The starting design is a 116-residue nanobody that sits against a GCN5-related N-acetyltransferase from the Bacteroidota/Chlorobiota group, chiefly through its CDR3 loop. All structures and binding outcomes here are predictions, with no experimental measurements behind them.

Target sequence: MPARTQQLTGALEIREGLEGLTPGRIMTLYRRAPLLRPVDDPRRVWQMFENSSLVLTAWHDGRLVGIARVLTDGVLYSYLCDLAVEPDVQGLGIGRRLIEAVLERCRGTELVLRDSDISAGFYARLGFERVHNAWMRRA

Starting design: QLQLVESGGGLVQAGGSMRLSCAASGSIIDDNMGWHRQAPGKQRELVAAINDRSTYYDDSVKGRFTISRDNTKNTVYLQMNSLKVEDTAVYYCARWSLLAFDVAYWGQGTQVTVSS

Here is the predicted structure of the unmutated complex.
Amino acid sequence: MPARTQQLTGALEIREGLEGLTPGRIMTLYRRAPLLRPVDDPRRVWQMFENSSLVLTAWHDGRLVGIARVLTDGVLYSYLCDLAVEPDVQGLGIGRRLIEAVLERCRGTELVLRDSDISAGFYARLGFERVHNAWMRRA
Amino acid sequence: QLQLVESGGGLVQAGGSMRLSCAASGSIIDDNMGWHRQAPGKQRELVAAINDRSTYYDDSVKGRFTISRDNTKNTVYLQMNSLKVEDTAVYYCARWSLLAFDVAYWGQGTQVTVSS
């Protein structure tokens, strides 16, 4: 039986900061989700998190089940860099809970993200709008 | 439009090759596309994935499998070379958003059987 056919039992806790995280736990979640990031060195993964302005984690019965990683100045601009949820609990509202916590903590800033059109309805219901004036230089 | 249609599975001898195809309805240019597999009695596992910037391969298939896509046909391919009996599974095409938190769409699956 896939875990998705069951309701989420027990409490879901959203935490702020890096407590309980290790490079291994992050990399395991990212592989399973899967969130594709071209970084496989644990030291570089940890540096990404140490240099982020806001990290939120979701925990269910003591298990890490989700991460949101944000760059923000706390005043004008925020960028949602990563959002990943364990696949056995996807579709149960954890991603929404994480984004809502980001919006609360980054209140007053413009929050920018990049995601696929197949999620457009999700973002529209949360009050996001498309922008067409972003520029990117590839690394 | 959320349909994914896999094709290309079947029976192959160990050491052989096979190519799977997955045709999606609508543009795939801004999505993650990939292949999962499920062997009898095992959990579904990610085999390979591709988006506009990167590819991913499970360690068990690196060097043997190649994922690619044709955005004009909205189709993703999995070229499987040097097949092993352990590669026997139902292979599922999957499509999900760039941030991995909620929505995934799955094909119906195609059986790949590798005989010794």
């Amino acid at each position: 039986m896939p875990a998705r056919t069951q309701q989420l039992t027990g409490a879901l806790e959203i935490r702020e900061g890096l407590e309980g995280l290790t490079p291994g736990r992050i990399m395991t979640l990212y592989r399973r989700a899967p969130l594709l990031r071209p970084v496989d060195d644990p030291r570089r993964v940890w540096q990404m998190f140490e240099n982020s302005s806001l990290v939120l984690t979701a925990w269910h019965d003591g298990r890490l089940v989700g991460i949101a990683r944000v760059l923000t100045d706390g005043v004008l601009y925020s960028y949602l860099c990563d959002l990943a949820v364990e696949p056995d609990v996807q579709g149960l509202g954890i991603g929404r809970r994480l984004i809502e916590a980001v919006l609360e903590r980054c209140r007053g800033t413009e929050l920018v993200l990049r995601d696929s059109d197949i999620s457009a309805g999700f973002y529209a219901r949360l009050g996001f709008e498309r922008v067409h004036n972003a520029w990117m230089r590839r690394a | 439009q959320l349909q994914l249609v896999e094709s290309g599975g079947g029976l192959v001898q160990a050491g052989g090759s096979m190519r799977l195809s997955c045709a999606a309805s609508g543009s795939i240019i801004d999505d993650n596309m990939g292949w999962h597999r499920q062997a009898p009695g095992k959990q579904r596992e990610l085999v390979a994935a591709i988006n506009d910037r990167s590819t991913y391969y499970d360690d068990s298939v690196k060097g043997r499998f190649t994922i690619s896509r044709d955005n004009t046909k909205n189709t993703v391919y999995l070229q499987m070379n040097s097949l092993k009996v352990e590669d026997t599974a139902v292979y599922y095409c999957a499509r999900w958003s760039l941030l991995a938190f909620d929505v995934a769409y799955w094909g119906q699956g195609t059986q790949v059987t590798v005989s010794s």

Residues are numbered sequentially along each chain, not by an antibody scheme. In CDR3, Leu99 and Ala100 lie along the target strand around Leu83, while Phe101 reaches the target's helical Phe122 and Tyr123. CDR1 hydrogen-bonds to target Ser116, and CDR2 meets target Leu36, Arg114 and Arg138. Each substitution is made on the best design so far, called the template.

## Design 1: F101I

Probably, F101I leaves the binder holding the target just as tightly in the model, so the template stands. Isoleucine keeps phenylalanine's contacts with target Leu83, Phe122 and Tyr123, and trades Val85 and Gly95 for Ser119. An aromatic ring appears dispensable here.

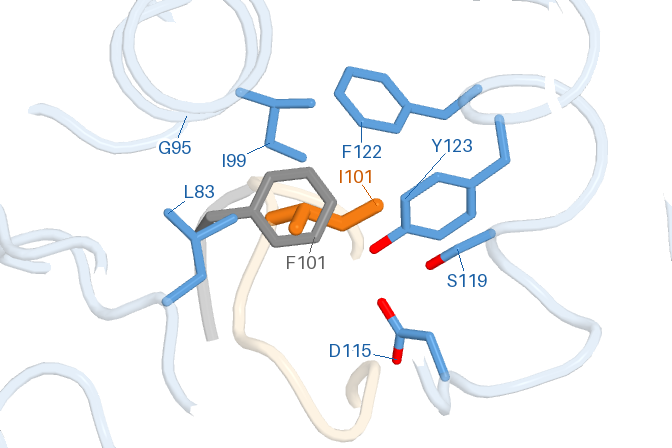
F101I near target Leu83, Phe122 and Tyr123, with the old side chain gray, the new one orange and target residues blue. Each close-up shows one of several predicted models, with close polar atoms joined by dashes; only those that persist from model to model count as bonds in the text.

## Design 2: N32H

Once N32H is introduced, predicted binding becomes neither tighter nor weaker. Asn32 rests against target Leu36; histidine also reaches Leu35 and hydrogen-bonds to the Leu36 backbone. Binder Asp30 and Leu98, however, lose their backbone hydrogen bonds to target Ser116, which may offset the gains. The template keeps Asn32.

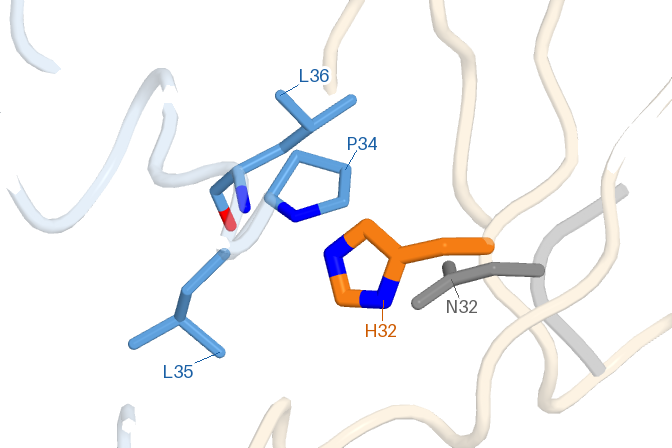
N32H beside target Pro34, Leu35 and Leu36.

## Design 3: L99I

The L99I variant is predicted to bind worse and is set aside. Isoleucine retains target Leu83 and Asp115 but exchanges Asp82 for Leu113, and binder Ser97 loses its hydrogen bond to target Ser119. Since both side chains are hydrophobic, the likely difficulty is shape: isoleucine branches closer to the backbone.

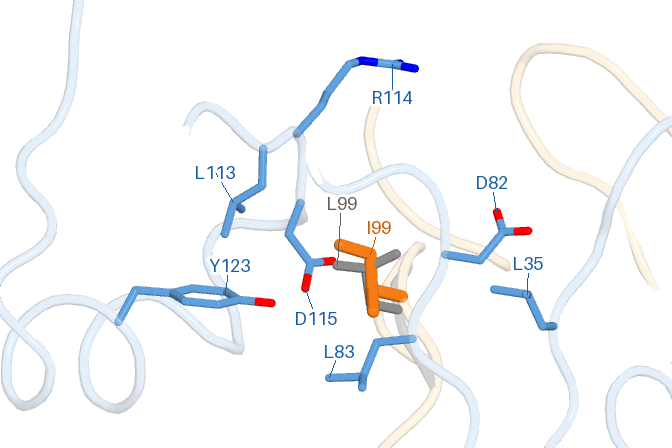
L99I among target Asp82, Leu83, Leu113 and Asp115.

## Design 4: S97L

For S97L, the prediction is a large setback. Ser97 touches target Ile118 and hydrogen-bonds to Ser119. Leucine contacts both but has no hydroxyl to supply that bond, and the binder's backbone bonds to target Ser116 also disappear. This position seems to need a small polar residue, and serine stays.

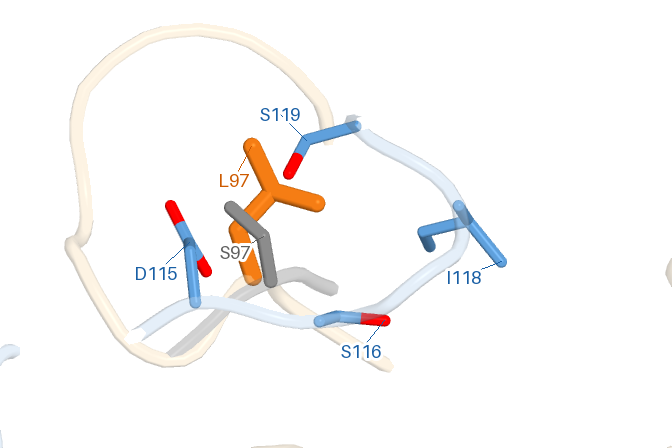
S97L with target Ser116, Ile118 and Ser119.

## Design 5: F101N

F101N probably leaves computed affinity about where it was, and is not carried forward. Asparagine gives up most of the ring's packing, keeping target Phe122, but hydrogen-bonds to Asp115, Ser119 and Tyr123. The pocket offers polar partners as well as hydrophobic ones, and these apparently compensate.

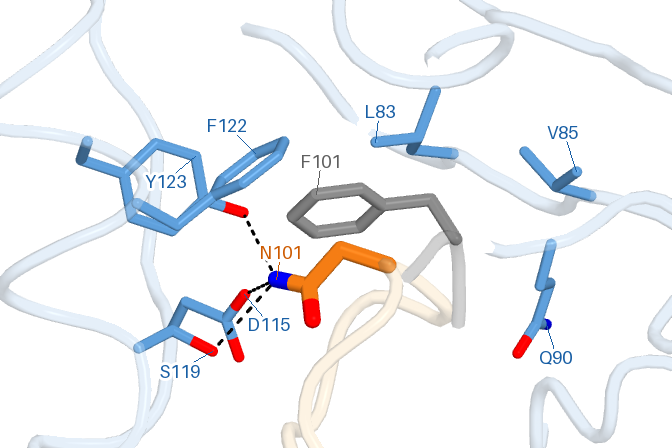
F101N among target Asp115, Ser119, Phe122 and Tyr123.

## Design 6: R95W

With R95W in place, the nanobody is expected to be a weaker binder, so Arg95 remains. Arginine only grazes target Ile118, whereas tryptophan packs against it. No other contact changes, leaving the loss unexplained by the interface.

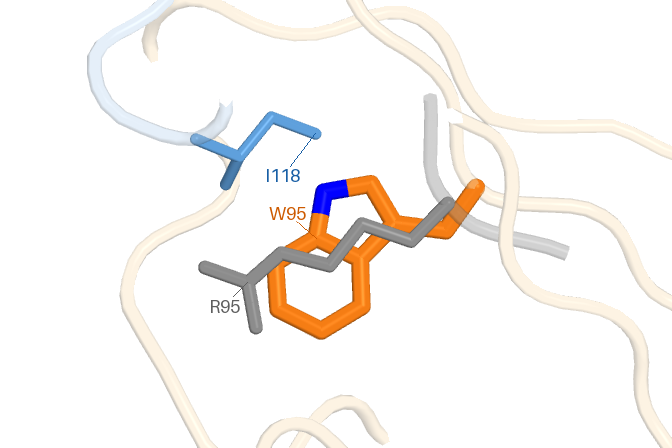
R95W next to target Ile118.

## Design 7: A100I

The A100I variant is modelled to bind about as well as the template, which is retained. Ala100 touches target Ala33, Pro34 and Leu35 and forms backbone hydrogen bonds with Leu83 and Val85. Isoleucine instead meets Leu83, Phe122 and Tyr123, while binder Phe101 shifts toward target Ala33, Pro34 and Gln90. The neighbors seem to exchange roles in part, at little net cost.

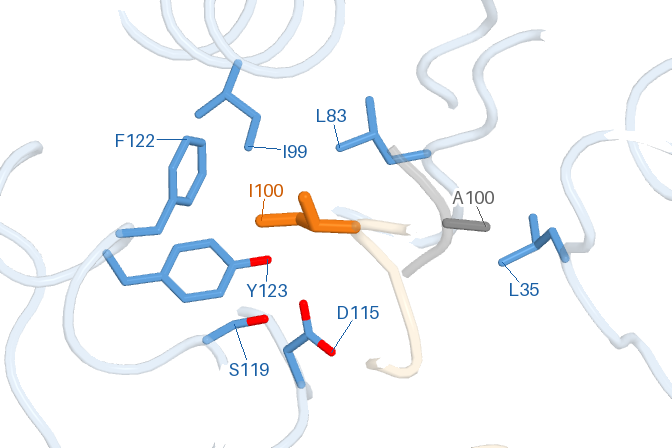
A100I with target Leu35, Leu83, Phe122 and Tyr123.

## Design 8: I50N

I50N amounts to a predicted improvement and becomes the template. Both isoleucine and asparagine make only glancing contact with target Leu36, so the contacts do not account for the gain. An effect on the conformation of CDR2 is possible.

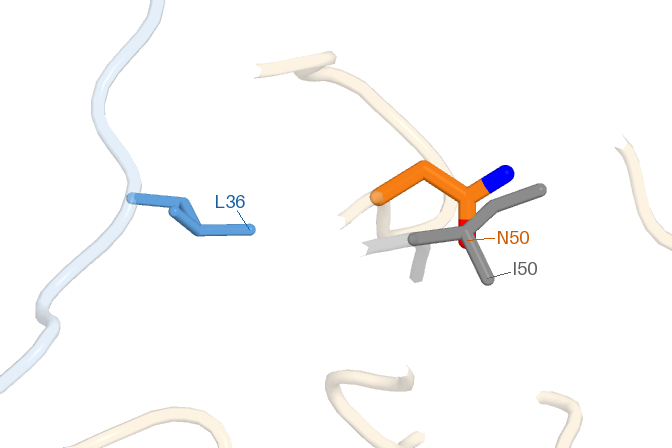
I50N near target Leu36.

## Design 9: R53K

R53K probably leaves the binder less tightly bound than the I50N template, according to the model, and is dropped. Arg53 lies close to the positively charged target Arg114 and Arg138. Lysine preserves that like-charge pairing, and the contacts do not show why it fares worse.

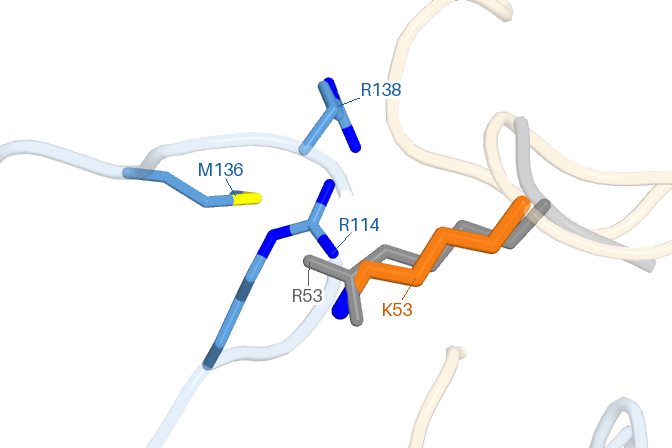
R53K with target Arg114, Met136 and Arg138.

## Design 10: S54Y

Once S54Y is introduced, predicted binding tightens, and the substitution joins I50N in the template. Serine scarcely reaches the target loop of Leu36, Arg37 and Pro38, whereas tyrosine lies against this whole stretch. Its broad ring plausibly covers surface that serine leaves exposed, outweighing a new approach of binder Asp30 to the like-charged target Asp117.

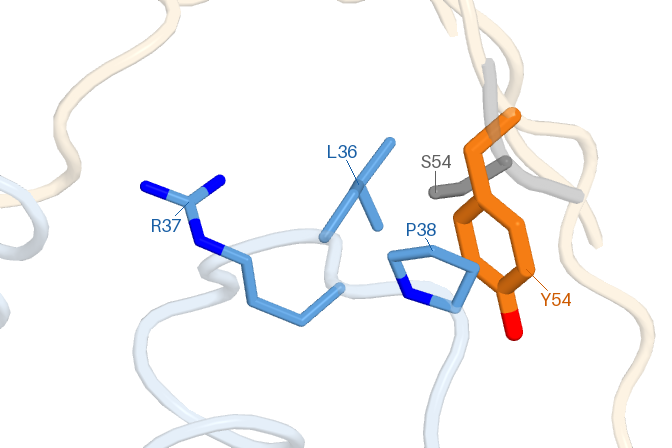
S54Y beside target Leu36, Arg37 and Pro38.

## Design 11: L99N

The L99N variant is expected to bind the target worse, and Leu99 is kept. Asparagine loses leucine's packing with target Asp82 but adds hydrogen bonds to Arg37, Asp115, Tyr123 and the Leu83 backbone. These may not repay the cost of removing water from an amide. Together with L99I, this suggests that leucine's shape and hydrophobicity both matter.

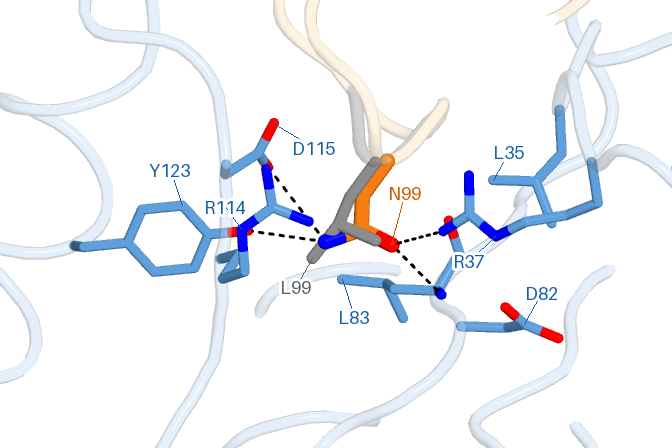
L99N among target Arg37, Asp82, Leu83, Asp115 and Tyr123.

## Design 12: R95K

The computed result for R95K is a setback, leaving the template unchanged. Lysine keeps the positive charge and, like tryptophan, makes fuller contact with target Ile118 than arginine does. Neither property suffices, so arginine may have a role that target contacts do not reveal.

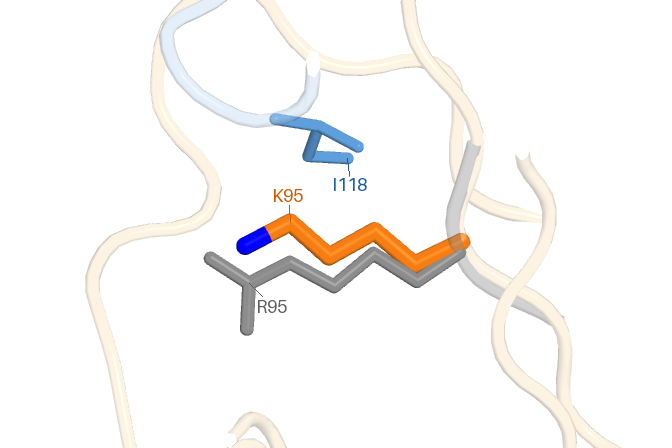
R95K next to target Ile118.

## Design 13: V103L

Probably, V103L leaves modelled binding just as tight, and it is not adopted. Valine and leucine both rest on target Gln90, and the longer side chain finds no additional partner.

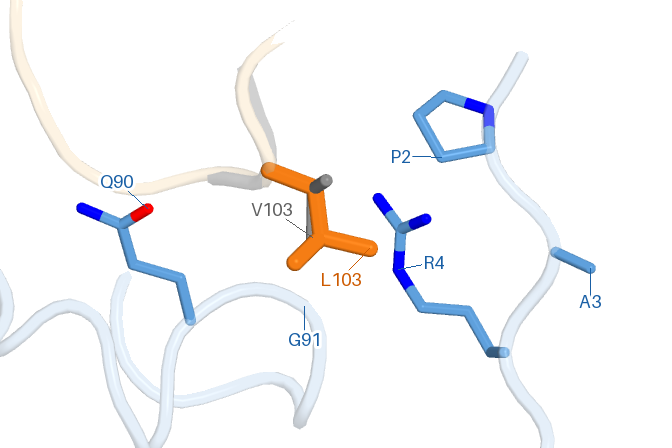
V103L near target Gln90 and Gly91.

## Design 14: F101S

On introducing F101S, the nanobody becomes a much weaker binder in the prediction. Serine abandons the ring's packing, including that with target Phe122 and Tyr123, and instead touches Ala33 and hydrogen-bonds with Leu83, Val85 and Gln90. Binder Ala100 also loses target Ala33 and Leu35. Unlike isoleucine or asparagine, serine may be too small to hold the loop in this pocket. Phe101 stays.

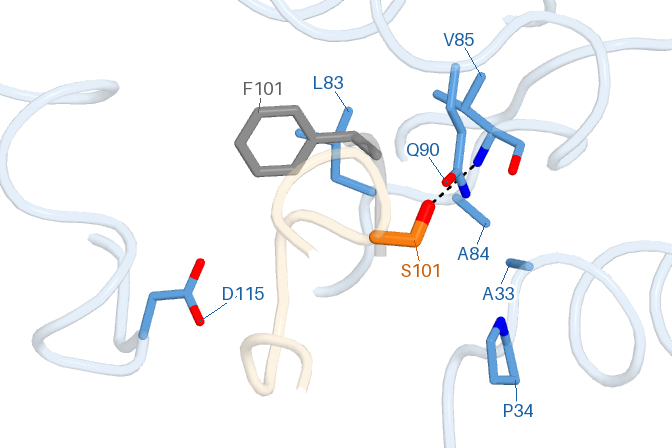
F101S with target Ala33, Leu83, Val85 and Gln90.

## Design 15: F101G

The F101G variant is predicted to bind far worse and is discarded. Lacking a side chain, glycine loses the pocket contacts and merely brushes target Ala33, Pro34 and Gln90. Backbone bonds from binder Asp30 and Leu98 to target Ser116 also vanish, suggesting that the disturbance spreads across the interface.

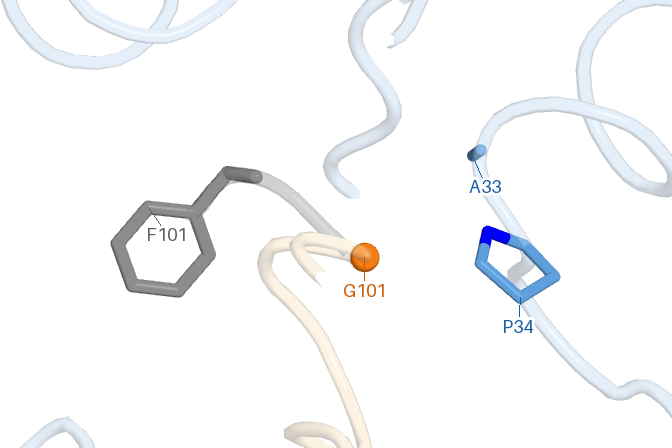
F101G near target Ala33 and Pro34, with the old binder laid onto the new pose.

## Design 16: N32W

N32W is a large predicted setback, and the template again keeps Asn32. Asparagine contacts target Leu36, but the variant cannot be placed reliably on the target, so its contacts are unknown. Since histidine is tolerated, tryptophan may simply exceed the available space.

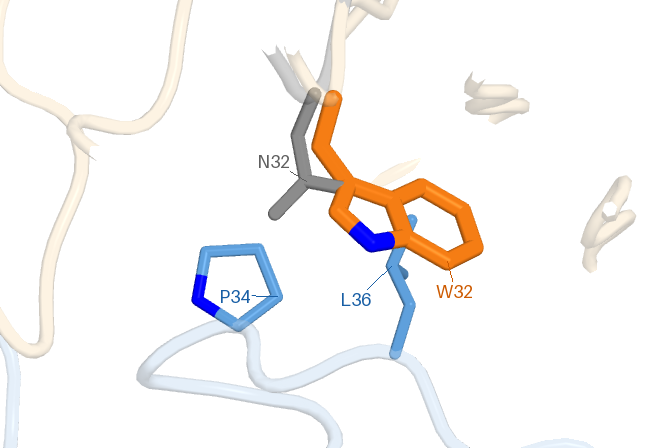
N32W near target Pro34 and Leu36, with the variant laid onto the earlier design's pose.

## Design 17: V103P

V103P probably leaves the binder more tightly bound in the model, and it enters the template. Proline keeps valine's contact with target Gln90 and adds Gly91. Its ring also restricts the backbone, so a closer fit or a stiffer CDR3 could explain a gain that leucine does not provide.

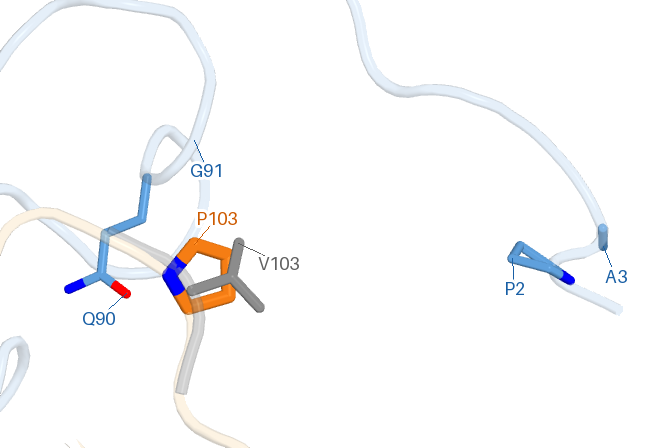
V103P beside target Gln90 and Gly91.

## The final design and what the target favors

The best design combines I50N, S54Y and V103P. It is predicted to bind far better than the starting design, and its interface is modelled with confidence.

Final design: QLQLVESGGGLVQAGGSMRLSCAASGSIIDDNMGWHRQAPGKQRELVAANNDRYTYYDDSVKGRFTISRDNTKNTVYLQMNSLKVEDTAVYYCARWSLLAFDPAYWGQGTQVTVSS

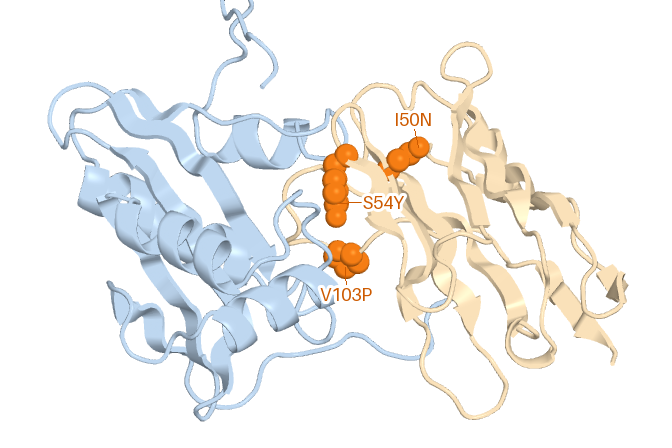
The final complex, with the target pale blue, the binder pale orange and side chains that differ from the start as orange spheres.

The predictions favor an interface carried by binder residues 96 to 101. Trp96 rests on target Pro34, a small polar Ser97 bonds to target Ser119, and leucine at 99 fits against target Asp82, Leu83 and Asp115. Position 100 accepts alanine or isoleucine. Position 101 appears to need enough side chain to reach target Phe122 and Tyr123, which phenylalanine, isoleucine and asparagine all supply.

Around this core, the models prefer tyrosine at 54 against the target's Leu36 to Pro38 loop, proline at 103 beside target Gln90 and Gly91, and, for unclear reasons, asparagine at 50. Binder Asp52 retains its salt bridges to target Arg114 and Arg138, although it is never varied.

The changes to avoid in the binder, on these predictions, are serine or glycine at 101, leucine at 97 and tryptophan at 32. Less costly, but also disfavored, are isoleucine or asparagine at 99, lysine at 53, and lysine or tryptophan at 95. Neither chemical similarity nor added hydrogen bonding guarantees that a substitution preserves predicted affinity for this target.